Fitting a nanobody to a bacterial sorting domain

Greasy side chains, charged side chains and the polar backbone of beta strands lie side by side at this site, so a binder must bury the first without leaving the others short of partners. The target is a secretion system C-terminal sorting domain-containing protein from Ignavibacteriota, possibly just one domain of it. Nothing here was measured: all structures and binding outcomes are computed.

Target sequence: MPSIDGNYSFELLAGTKNGKVVCFSGGVDTVTTGFTFKEIVPDEFQLFQNYPNPFNPTTSIQFTVGSWQNIILKIYDVLGNEVATLVKEEKPVGNYEVKFNAAKLSSGIYFYQLRAGNYVETKKMLLLK

Starting nanobody: QVQLVESGGGLVQAGGSLTLSCVASGRTSSIDEMGWFRQAPGKEREFVAAISWSSGSTNYADSVKGRFTISRDDAKNTVYLQMNSLKPEETAVYYCAARRSSYLPYGTLYIYYWGQGTQVTVSS

Folding the sequences together gives this model.
Amino acid sequence: MPSIDGNYSFELLAGTKNGKVVCFSGGVDTVTTGFTFKEIVPDEFQLFQNYPNPFNPTTSIQFTVGSWQNIILKIYDVLGNEVATLVKEEKPVGNYEVKFNAAKLSSGIYFYQLRAGNYVETKKMLLLK
Amino acid sequence: QVQLVESGGGLVQAGGSLTLSCVASGRTSSIDEMGWFRQAPGKEREFVAAISWSSGSTNYADSVKGRFTISRDDAKNTVYLQMNSLKPEETAVYYCAARRSSYLPYGTLYIYYWGQGTQVTVSS
């Protein structure tokens, strides 16, 4: 059965605050949860590991915005070339998720970087088509 | 932005019932899902139930299936949680959550909002 669109996002959001990856039911494996939420409104910037990883061709990238800022989220290849810009605009404080579709990219290692003022965080993801 | 206001929490005896409400106001036109989480003292916040705004499809945590029912009123941007056969371990602060979506060239951006929470206490 196809998964219900809204279920993944809530269950994934619940699992990311303590650094654990949580698989949700509805067509994906589930894992035992031991997760903790941050405060209702985040007070810091965070970039989380994408899920699923490896992915094909869709993955979710979660991040938090701790203060009203211009947010830039970009994808780079292993040579450091920018291959996509996912977000480039001001965002208020809050919890965000990009459901990224990499259908037009080749299999390989990619990096995603969140930049917000002085905050910079980069993580690695693996596309396996 | 979106504001979420929960109501309906309180004290109830084990085996009893309670209905929670959550009203969304503000920029509500692109809300595509609403739901409930809870956090018991000394425990992590956990998923309880959610409902899709486009399809009306529901999802429940295994621990509440058959006892809790989530429903919605589209015209009022309100979601309800009917909780029956309550157990003492379900004592927690219950939080309403909402998700907004907007489309991107490479996918979809989701924005999550939380209410302040409403206390539910189930006495033995």
């Amino acid at each position: 059965m196809p998964s219900i669109d809204g279920n993944y996002s809530f269950e994934l959001l619940a699992g990311t605050k303590n650094g654990k990856v949580v698989c949700f039911s509805g067509g994906v494996d589930t894992v035992t949860t031991g997760f903790t939420f941050k405060e209702i409104v985040p007070d810091e910037f965070q970039l989380f590991q994408n899920y699923p990883n490896p992915f094909n061709p869709t993955t979710s990238i979660q991040f938090t915005v701790g203060s009203w800022q211009n947010i830039i989220l970009k994808i780079y290849d292993v040579l450091g070339n920018e291959v996509a810009t996912l977000v480039k605009e001001e965002k208020p404080v809050g919890n965000y998720e990009v459901k990224f579709n990499a259908a037009k990219l080749s299999s390989g290692i990619y990096f995603y970087q969140l930049r917000a003022g002085n905050y910079v965080e980069t993580k690695k993801m693996l596309l396996l088509k | 932005q979106v504001q979420l206001v929960e109501s309906g929490g309180g004290l109830v005896q084990a085996g009893g019932s309670l209905t929670l409400s959550c009203v969304a106001s503000g920029r509500t036109s692109s809300i595509d899902e609403m739901g409930w989480f809870r956090q018991a003292p000394g425990k992590e916040r956990e998923f309880v139930a959610a409902i899709s705004w486009s399809s009306g499809s529901t999802n429940y945590a295994d621990s509440v299936k058959g006892r809790f029912t989530i429903s919605r009123d589209d015209a009022k941007n309100t979601v309800y949680l009917q909780m029956n056969s309550l157990k003492p371990e379900e004592t927690a602060v219950y939080y309403c959550a909402a998700r907004r979506s907007s489309y991107l060239p490479y996918g979809t951006l989701y924005i999550y909002y939380w209410g302040q929470g409403t206390q539910v206490t189930v006495s033995s």

Residues are numbered sequentially along each chain, not by an antibody scheme. In the starting model, the binder's CDR3 loop runs alongside the target strand from Asn95 to Asn101, joined to it by backbone hydrogen bonds, while other binder residues gather around the target's Phe10. Each step mutates the best binder so far, the incumbent, and is compared with it.

Is predicted binding enhanced by the Gly35Glu/Tyr112Lys variant? No, it is greatly diminished. Gly35, in CDR1, only grazes the target's Phe10, but Tyr112, in CDR3, packs against the target's Ser9, Phe10, Leu13 and Glu97 and hydrogen-bonds to Ser9, Glu97 and the Asn95 backbone. The variant has no reliable pose. Charges probably suit this oily patch poorly, though either mutation could be responsible.

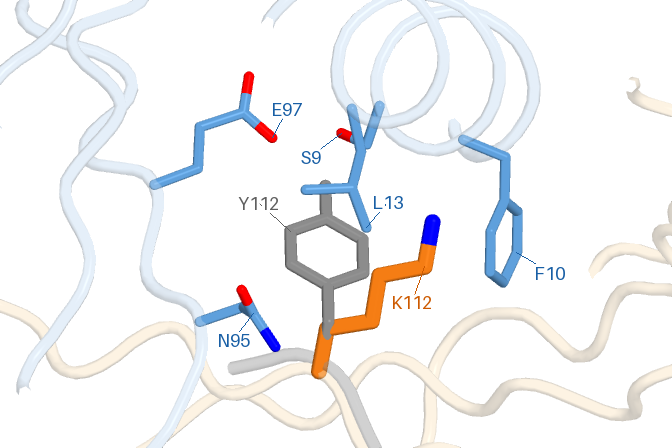
Tyr112Lys overlaid on the earlier pose near the target's Phe10, Leu13 and Glu97, with the old side chain gray, the new one orange and target residues blue. In every panel, a dashed line is a polar contact in that particular model; only those that persist from model to model count as bonds in the text.

Would Thr108Glu tighten or loosen the modelled grip? Tighten it, and the variant becomes the incumbent. This CDR3 position makes the same backbone hydrogen bond to the target's Lys99 before and after. An acid might be attracted to that lysine, but no salt bridge appears, so the contacts leave the gain unexplained.

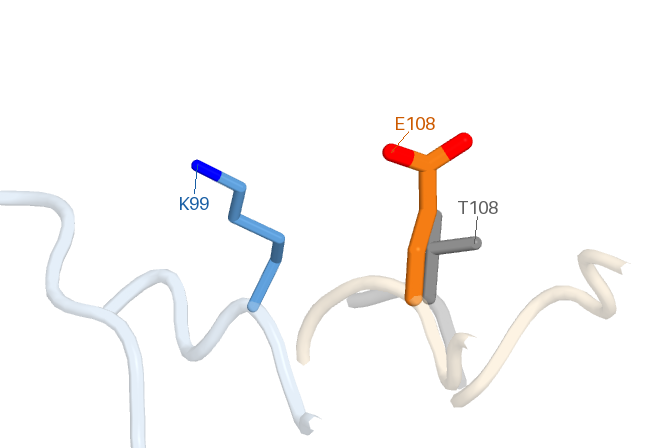
Thr108Glu beside the target's Lys99.

Is computed binding better after Tyr110His/Tyr112Glu, or not? Not. It's far worse. Tyr110, in CDR3, lies against the target's Glu97 and Lys99, and Tyr112 hydrogen-bonds to Glu97. Without them the binder finds no convincing placement. Lost ring surface and an acid placed near Glu97 are both plausible causes.

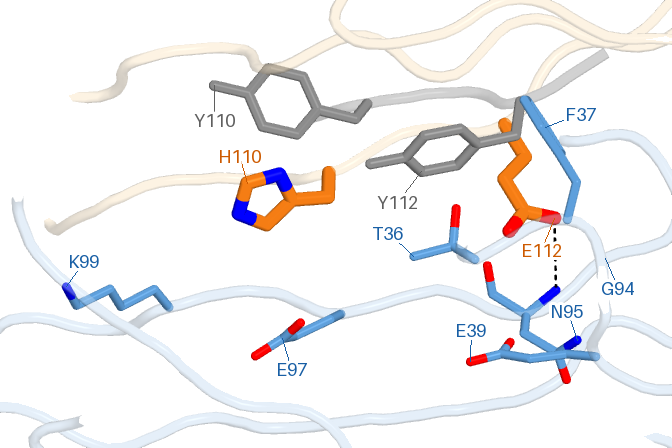
Tyr110His/Tyr112Glu near the target's Asn95, Glu97 and Lys99.

Does Leu104Ile enhance predicted binding? Yes, and it is carried forward. Leucine at this CDR3 position touches the target's Val98; isoleucine reaches Leu86 as well. The pose shifts, and the binder's Tyr106 gains contact with the target's Leu105. The differently branched side chain seems to fit this hydrophobic patch more snugly.

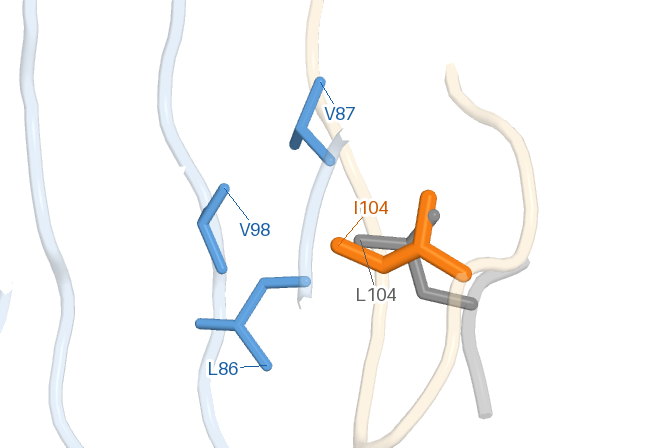
Leu104Ile with the target's Leu86, Val87 and Val98.

Would Ile111Phe be expected to tighten the grip or loosen it? Loosen it, severely. Ile111, in CDR3, rests on the target's Tyr96, whereas the phenylalanine variant cannot be placed with confidence. Pairing aromatic rings sounds attractive, but a broad, rigid ring may not fit here.

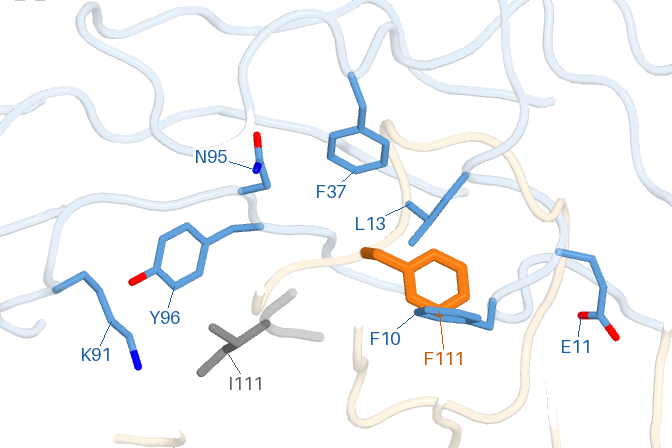
Ile111Phe overlaid on the earlier pose near the target's Lys91, Asn95 and Tyr96.

Is modelled binding better after Glu33Asp/Tyr112Arg? No, much worse, and the pose moves. In CDR1, Glu33 packs on the target's Phe10, while the shorter aspartate holds no lasting contact. Arg112 merely brushes the target's Ala14 and Asn95, giving up tyrosine's packing and hydrogen bonds. Although arginine could in principle pair with the target's Glu97, it does not.

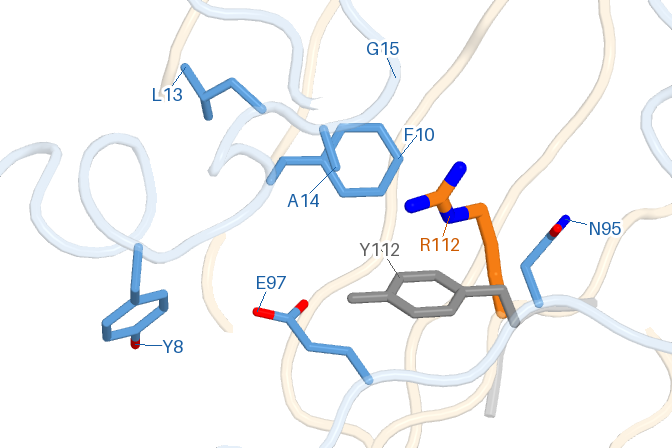
Tyr112Arg among the target's Phe10, Leu13, Ala14, Asn95 and Glu97.

Is predicted binding enhanced by the reversal Glu108Thr? No, it is essentially unaltered, so glutamate stays. The backbone bond to the target's Lys99 persists, and in a shifted pose the binder's Phe47 and Asn59 pick up the target's Phe10 and Glu11. Any advantage of glutamate evidently depends on the rest of the design.

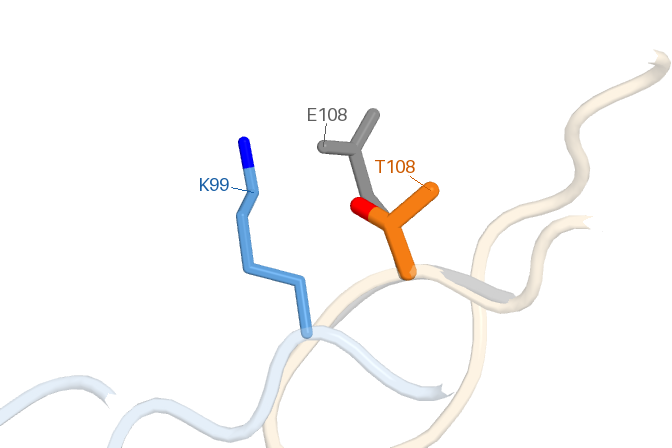
Glu108Thr beside the target's Lys99.

Would Ala98Val tighten or loosen the computed grip? Neither, likely, and the incumbent stands. Ala98, at the base of CDR3, hardly reaches the target's Phe10, and valine makes no consistent contact as the pose shifts. There seems little here to gain or lose from a small nonpolar swap.

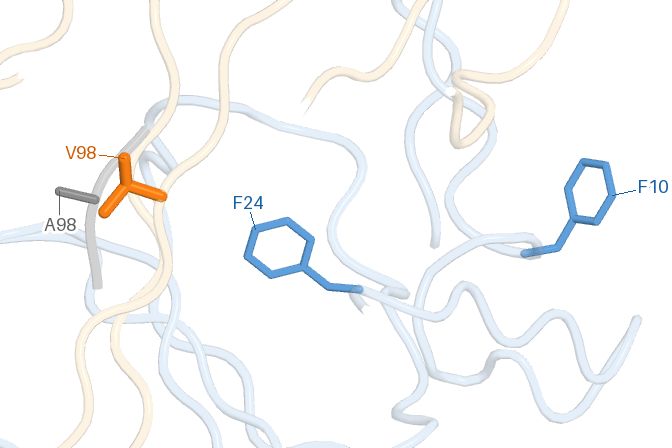
Ala98Val with the target's Phe10 and Phe24.

Is predicted binding better after Tyr103Pro/Ile111Glu, or not? Better, yes, and both mutations join the incumbent. Position 103, in CDR3, has no stable target contact with either residue. Glu111 still packs on the target's Tyr96 and adds a salt bridge to Lys91. Elsewhere, the binder's framework Glu44 pairs with the target's Lys38, and Tyr112 meets the target's Gly34. Charge pairing is an appealing explanation, but proline may also stiffen the loop, and this step cannot separate them.

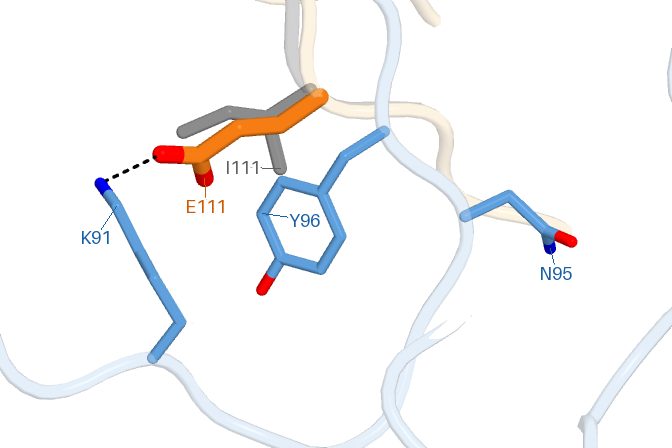
Ile111Glu with the target's Lys91, Asn95 and Tyr96.

Does the Ala98Arg/Gly107Arg variant enhance modelled binding? No, it diminishes it sharply, leaving no trustworthy pose. These small CDR3 residues now sit lightly against the target's Phe35 and Lys99, respectively. Arginines might crowd either spot, and one would bring positive charge toward the lysine.

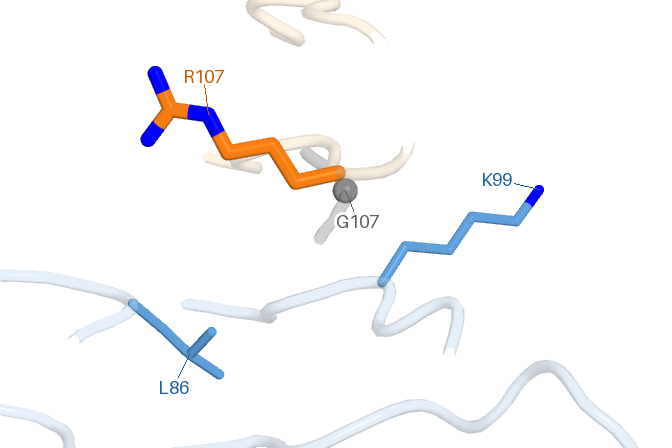
Gly107Arg overlaid on the earlier pose near the target's Leu86 and Lys99.

Should we expect Tyr110Val to tighten or loosen the grip? Loosen it. Valine keeps the backbone bond to the target's Glu97 and still touches Glu97 and Lys99, though presumably with less surface. The binder's Arg99 also comes close to the like-charged target Lys99, and Tyr112 loses its packing on the target's Gly34.

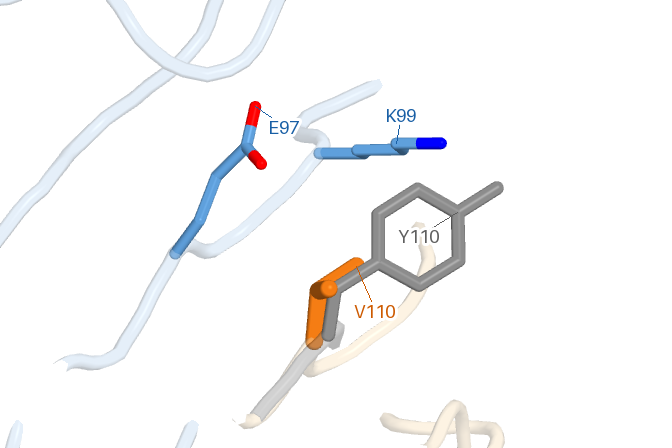
Tyr110Val by the target's Glu97 and Lys99, with the old binder overlaid on the new pose.

Is computed binding better after Gly35Gln? No, it's worse. Glycine skims the target's Phe35; glutamine skims Ser25 instead, in a displaced pose. The binder's Glu33 and Ala97 lose Phe35, and its Glu44 salt bridge breaks. Glycine's contribution may be the room it leaves for that ring.

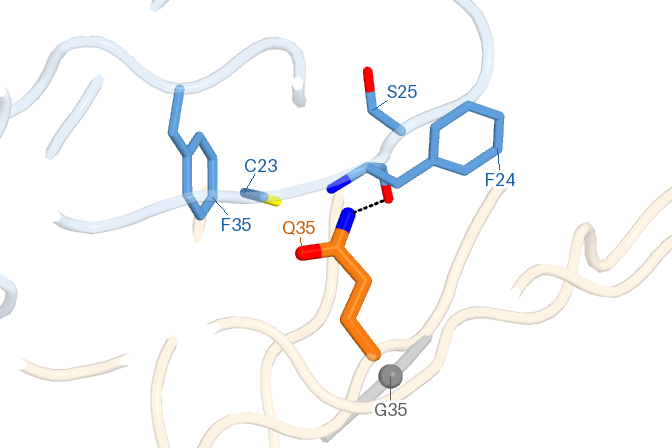
Gly35Gln near the target's Ser25 and Phe35, with the old binder overlaid on the new pose.

Is predicted binding enhanced by Tyr112Met? No, it falls steeply. Tyrosine now packs on the target's Gly34, Phe35, Phe37 and Asn95 and hydrogen-bonds to Glu97 and the Gly34 backbone. Methionine keeps only the backbone bond to Asn95 and turns to Phe10 and Leu13, as neighboring binder residues trade Phe35 for Phe10. This lone mutation suggests that hydrophobicity cannot replace a ring bearing a hydroxyl.

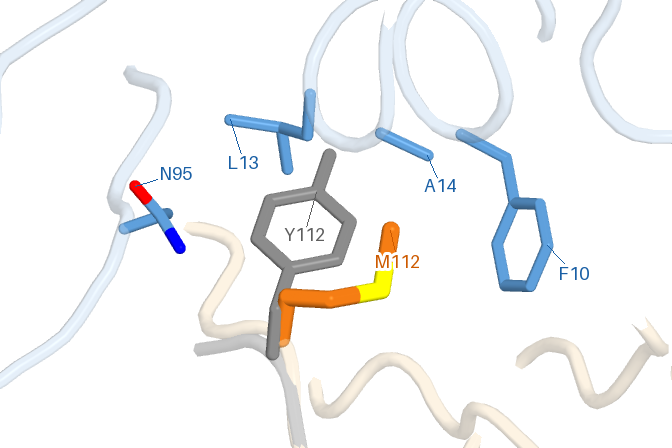
Tyr112Met near the target's Phe10, Leu13 and Asn95, with the old binder overlaid on the new pose.

Would Gly107Ser/Tyr112Trp tighten or loosen the modelled grip? Loosen it greatly. Serine adds only glancing contacts around the target's Lys99. Tryptophan retains the target's Phe37 and the bonds to Asn95 and Glu97, but loses Gly34 and Phe35 as the binder shifts. The larger ring may fit badly, though serine could share the blame.

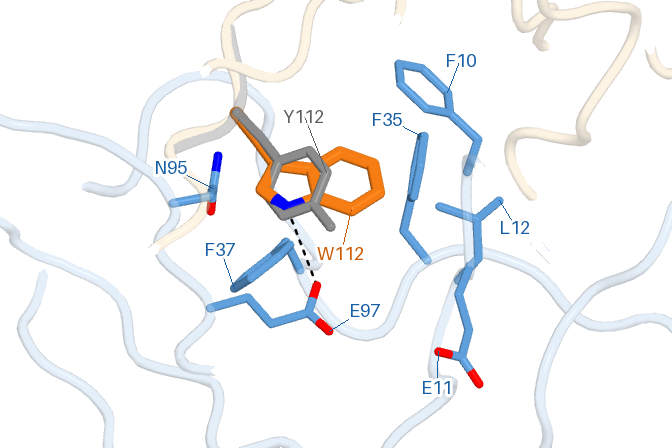
Tyr112Trp near the target's Phe35, Phe37 and Glu97, with the old binder overlaid on the new pose.

Is predicted binding better after Asn59Tyr/Gly107Tyr, or not? Not. It's much worse. Position 59, in CDR2, exchanges faint contact with the target's Thr32 and Thr33 for faint contact with Ser3. Tyr107 gains packing on the target's Leu86 and Phe100, but the binder moves, losing contacts with Phe35 and Lys38. A local gain can apparently cost more elsewhere.

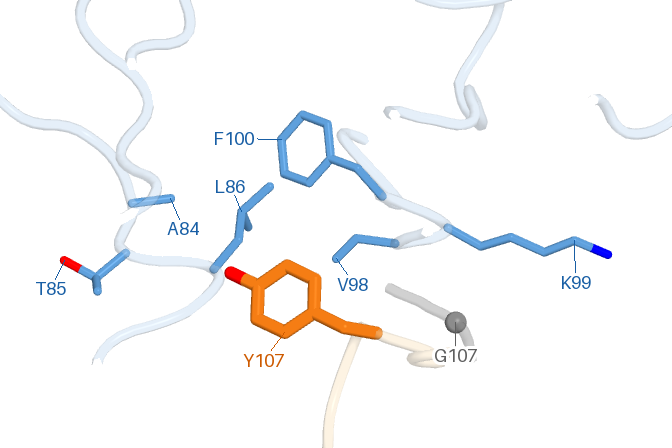
Gly107Tyr near the target's Leu86, Lys99 and Phe100, with the old binder overlaid on the new pose.

Is computed binding enhanced by Ala50Phe/Tyr112His? No, diminished. Ala50, in CDR2, grazes the target's Thr33, while phenylalanine finds no steady partner. Histidine preserves the bonds to the target's Asn95 and Glu97 but loses Gly34, Phe35 and Phe37 in an altered pose. Its smaller ring may do only part of tyrosine's job, although the two mutations are not tested apart.

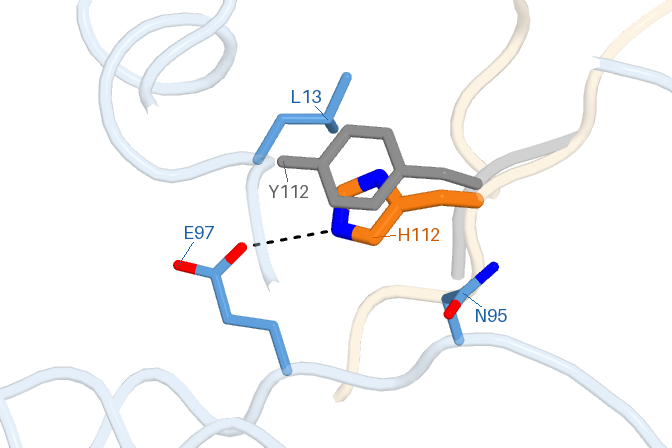
Tyr112His near the target's Asn95 and Glu97, with the old binder overlaid on the new pose.

Would Leu109His tighten or loosen the predicted grip? Loosen it, by a wide margin. This CDR3 leucine nestles against the target's Phe63, Val87 and Tyr96. Histidine keeps Tyr96 and hydrogen-bonds to Lys91 and the Glu97 backbone, but abandons Phe63 and Val87, and the shifted binder loses contacts with Phe35. New polar bonds seem poor payment for hydrophobic burial.

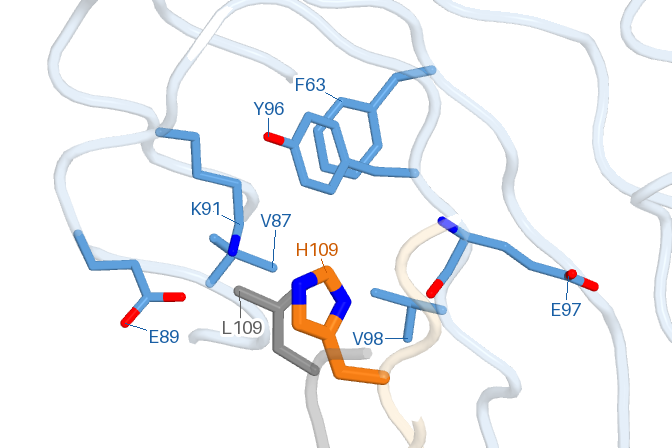
Leu109His among the target's Phe63, Val87, Lys91 and Tyr96.

Is modelled binding better after Leu109His/Tyr110Asp? No, far worse, with no dependable pose. Histidine alone was already costly, and aspartate replaces the ring lying over the target's Glu97 and Lys99 with a short acid that Glu97 may repel.

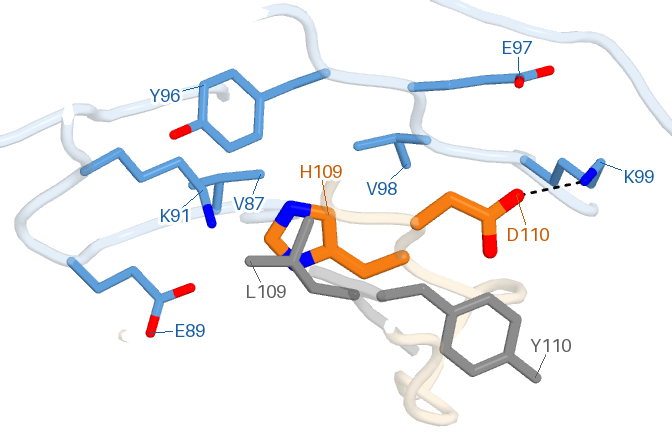
Leu109His/Tyr110Asp near the target's Val87, Tyr96, Glu97 and Lys99.

The best design overall is therefore the incumbent carrying Tyr103Pro/Leu104Ile/Thr108Glu/Ile111Glu. It is predicted to bind far better than the start, through a confidently modelled interface.

Final nanobody: QVQLVESGGGLVQAGGSLTLSCVASGRTSSIDEMGWFRQAPGKEREFVAAISWSSGSTNYADSVKGRFTISRDDAKNTVYLQMNSLKPEETAVYYCAARRSSPIPYGELYEYYWGQGTQVTVSS

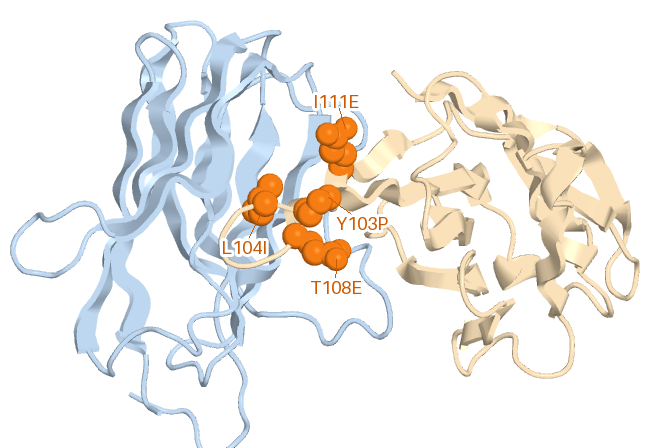
The final complex, with the target pale blue, the binder pale orange and side chains that differ from the start as orange spheres.

What, then, does this target want? The predictions favor a CDR3 whose backbone, at binder positions 106, 108, 110 and 112, pairs with the target strand from Asn95 to Asn101. Along it, they favor isoleucine at 104 and leucine at 109 for the hydrophobic patches, with Tyr106, never varied, covering the target's Leu86 and Phe100. They favor tyrosine at 110, over the target's Glu97 and Lys99, and at 112, where ring packing and hydrogen bonding combine. Glutamate at 111, facing the target's Lys91, is favored in company with Pro103, while position 108 accepts glutamate or threonine.

The same predictions discourage replacing Tyr112, shrinking Tyr110, putting a polar residue at 109 or a bulky ring at 111, and enlarging Gly35. They also lean toward keeping Gly107, though it was never changed alone. Finally, they argue against mutations that gain a local contact while pulling the binder off the target's Phe35 and Lys38.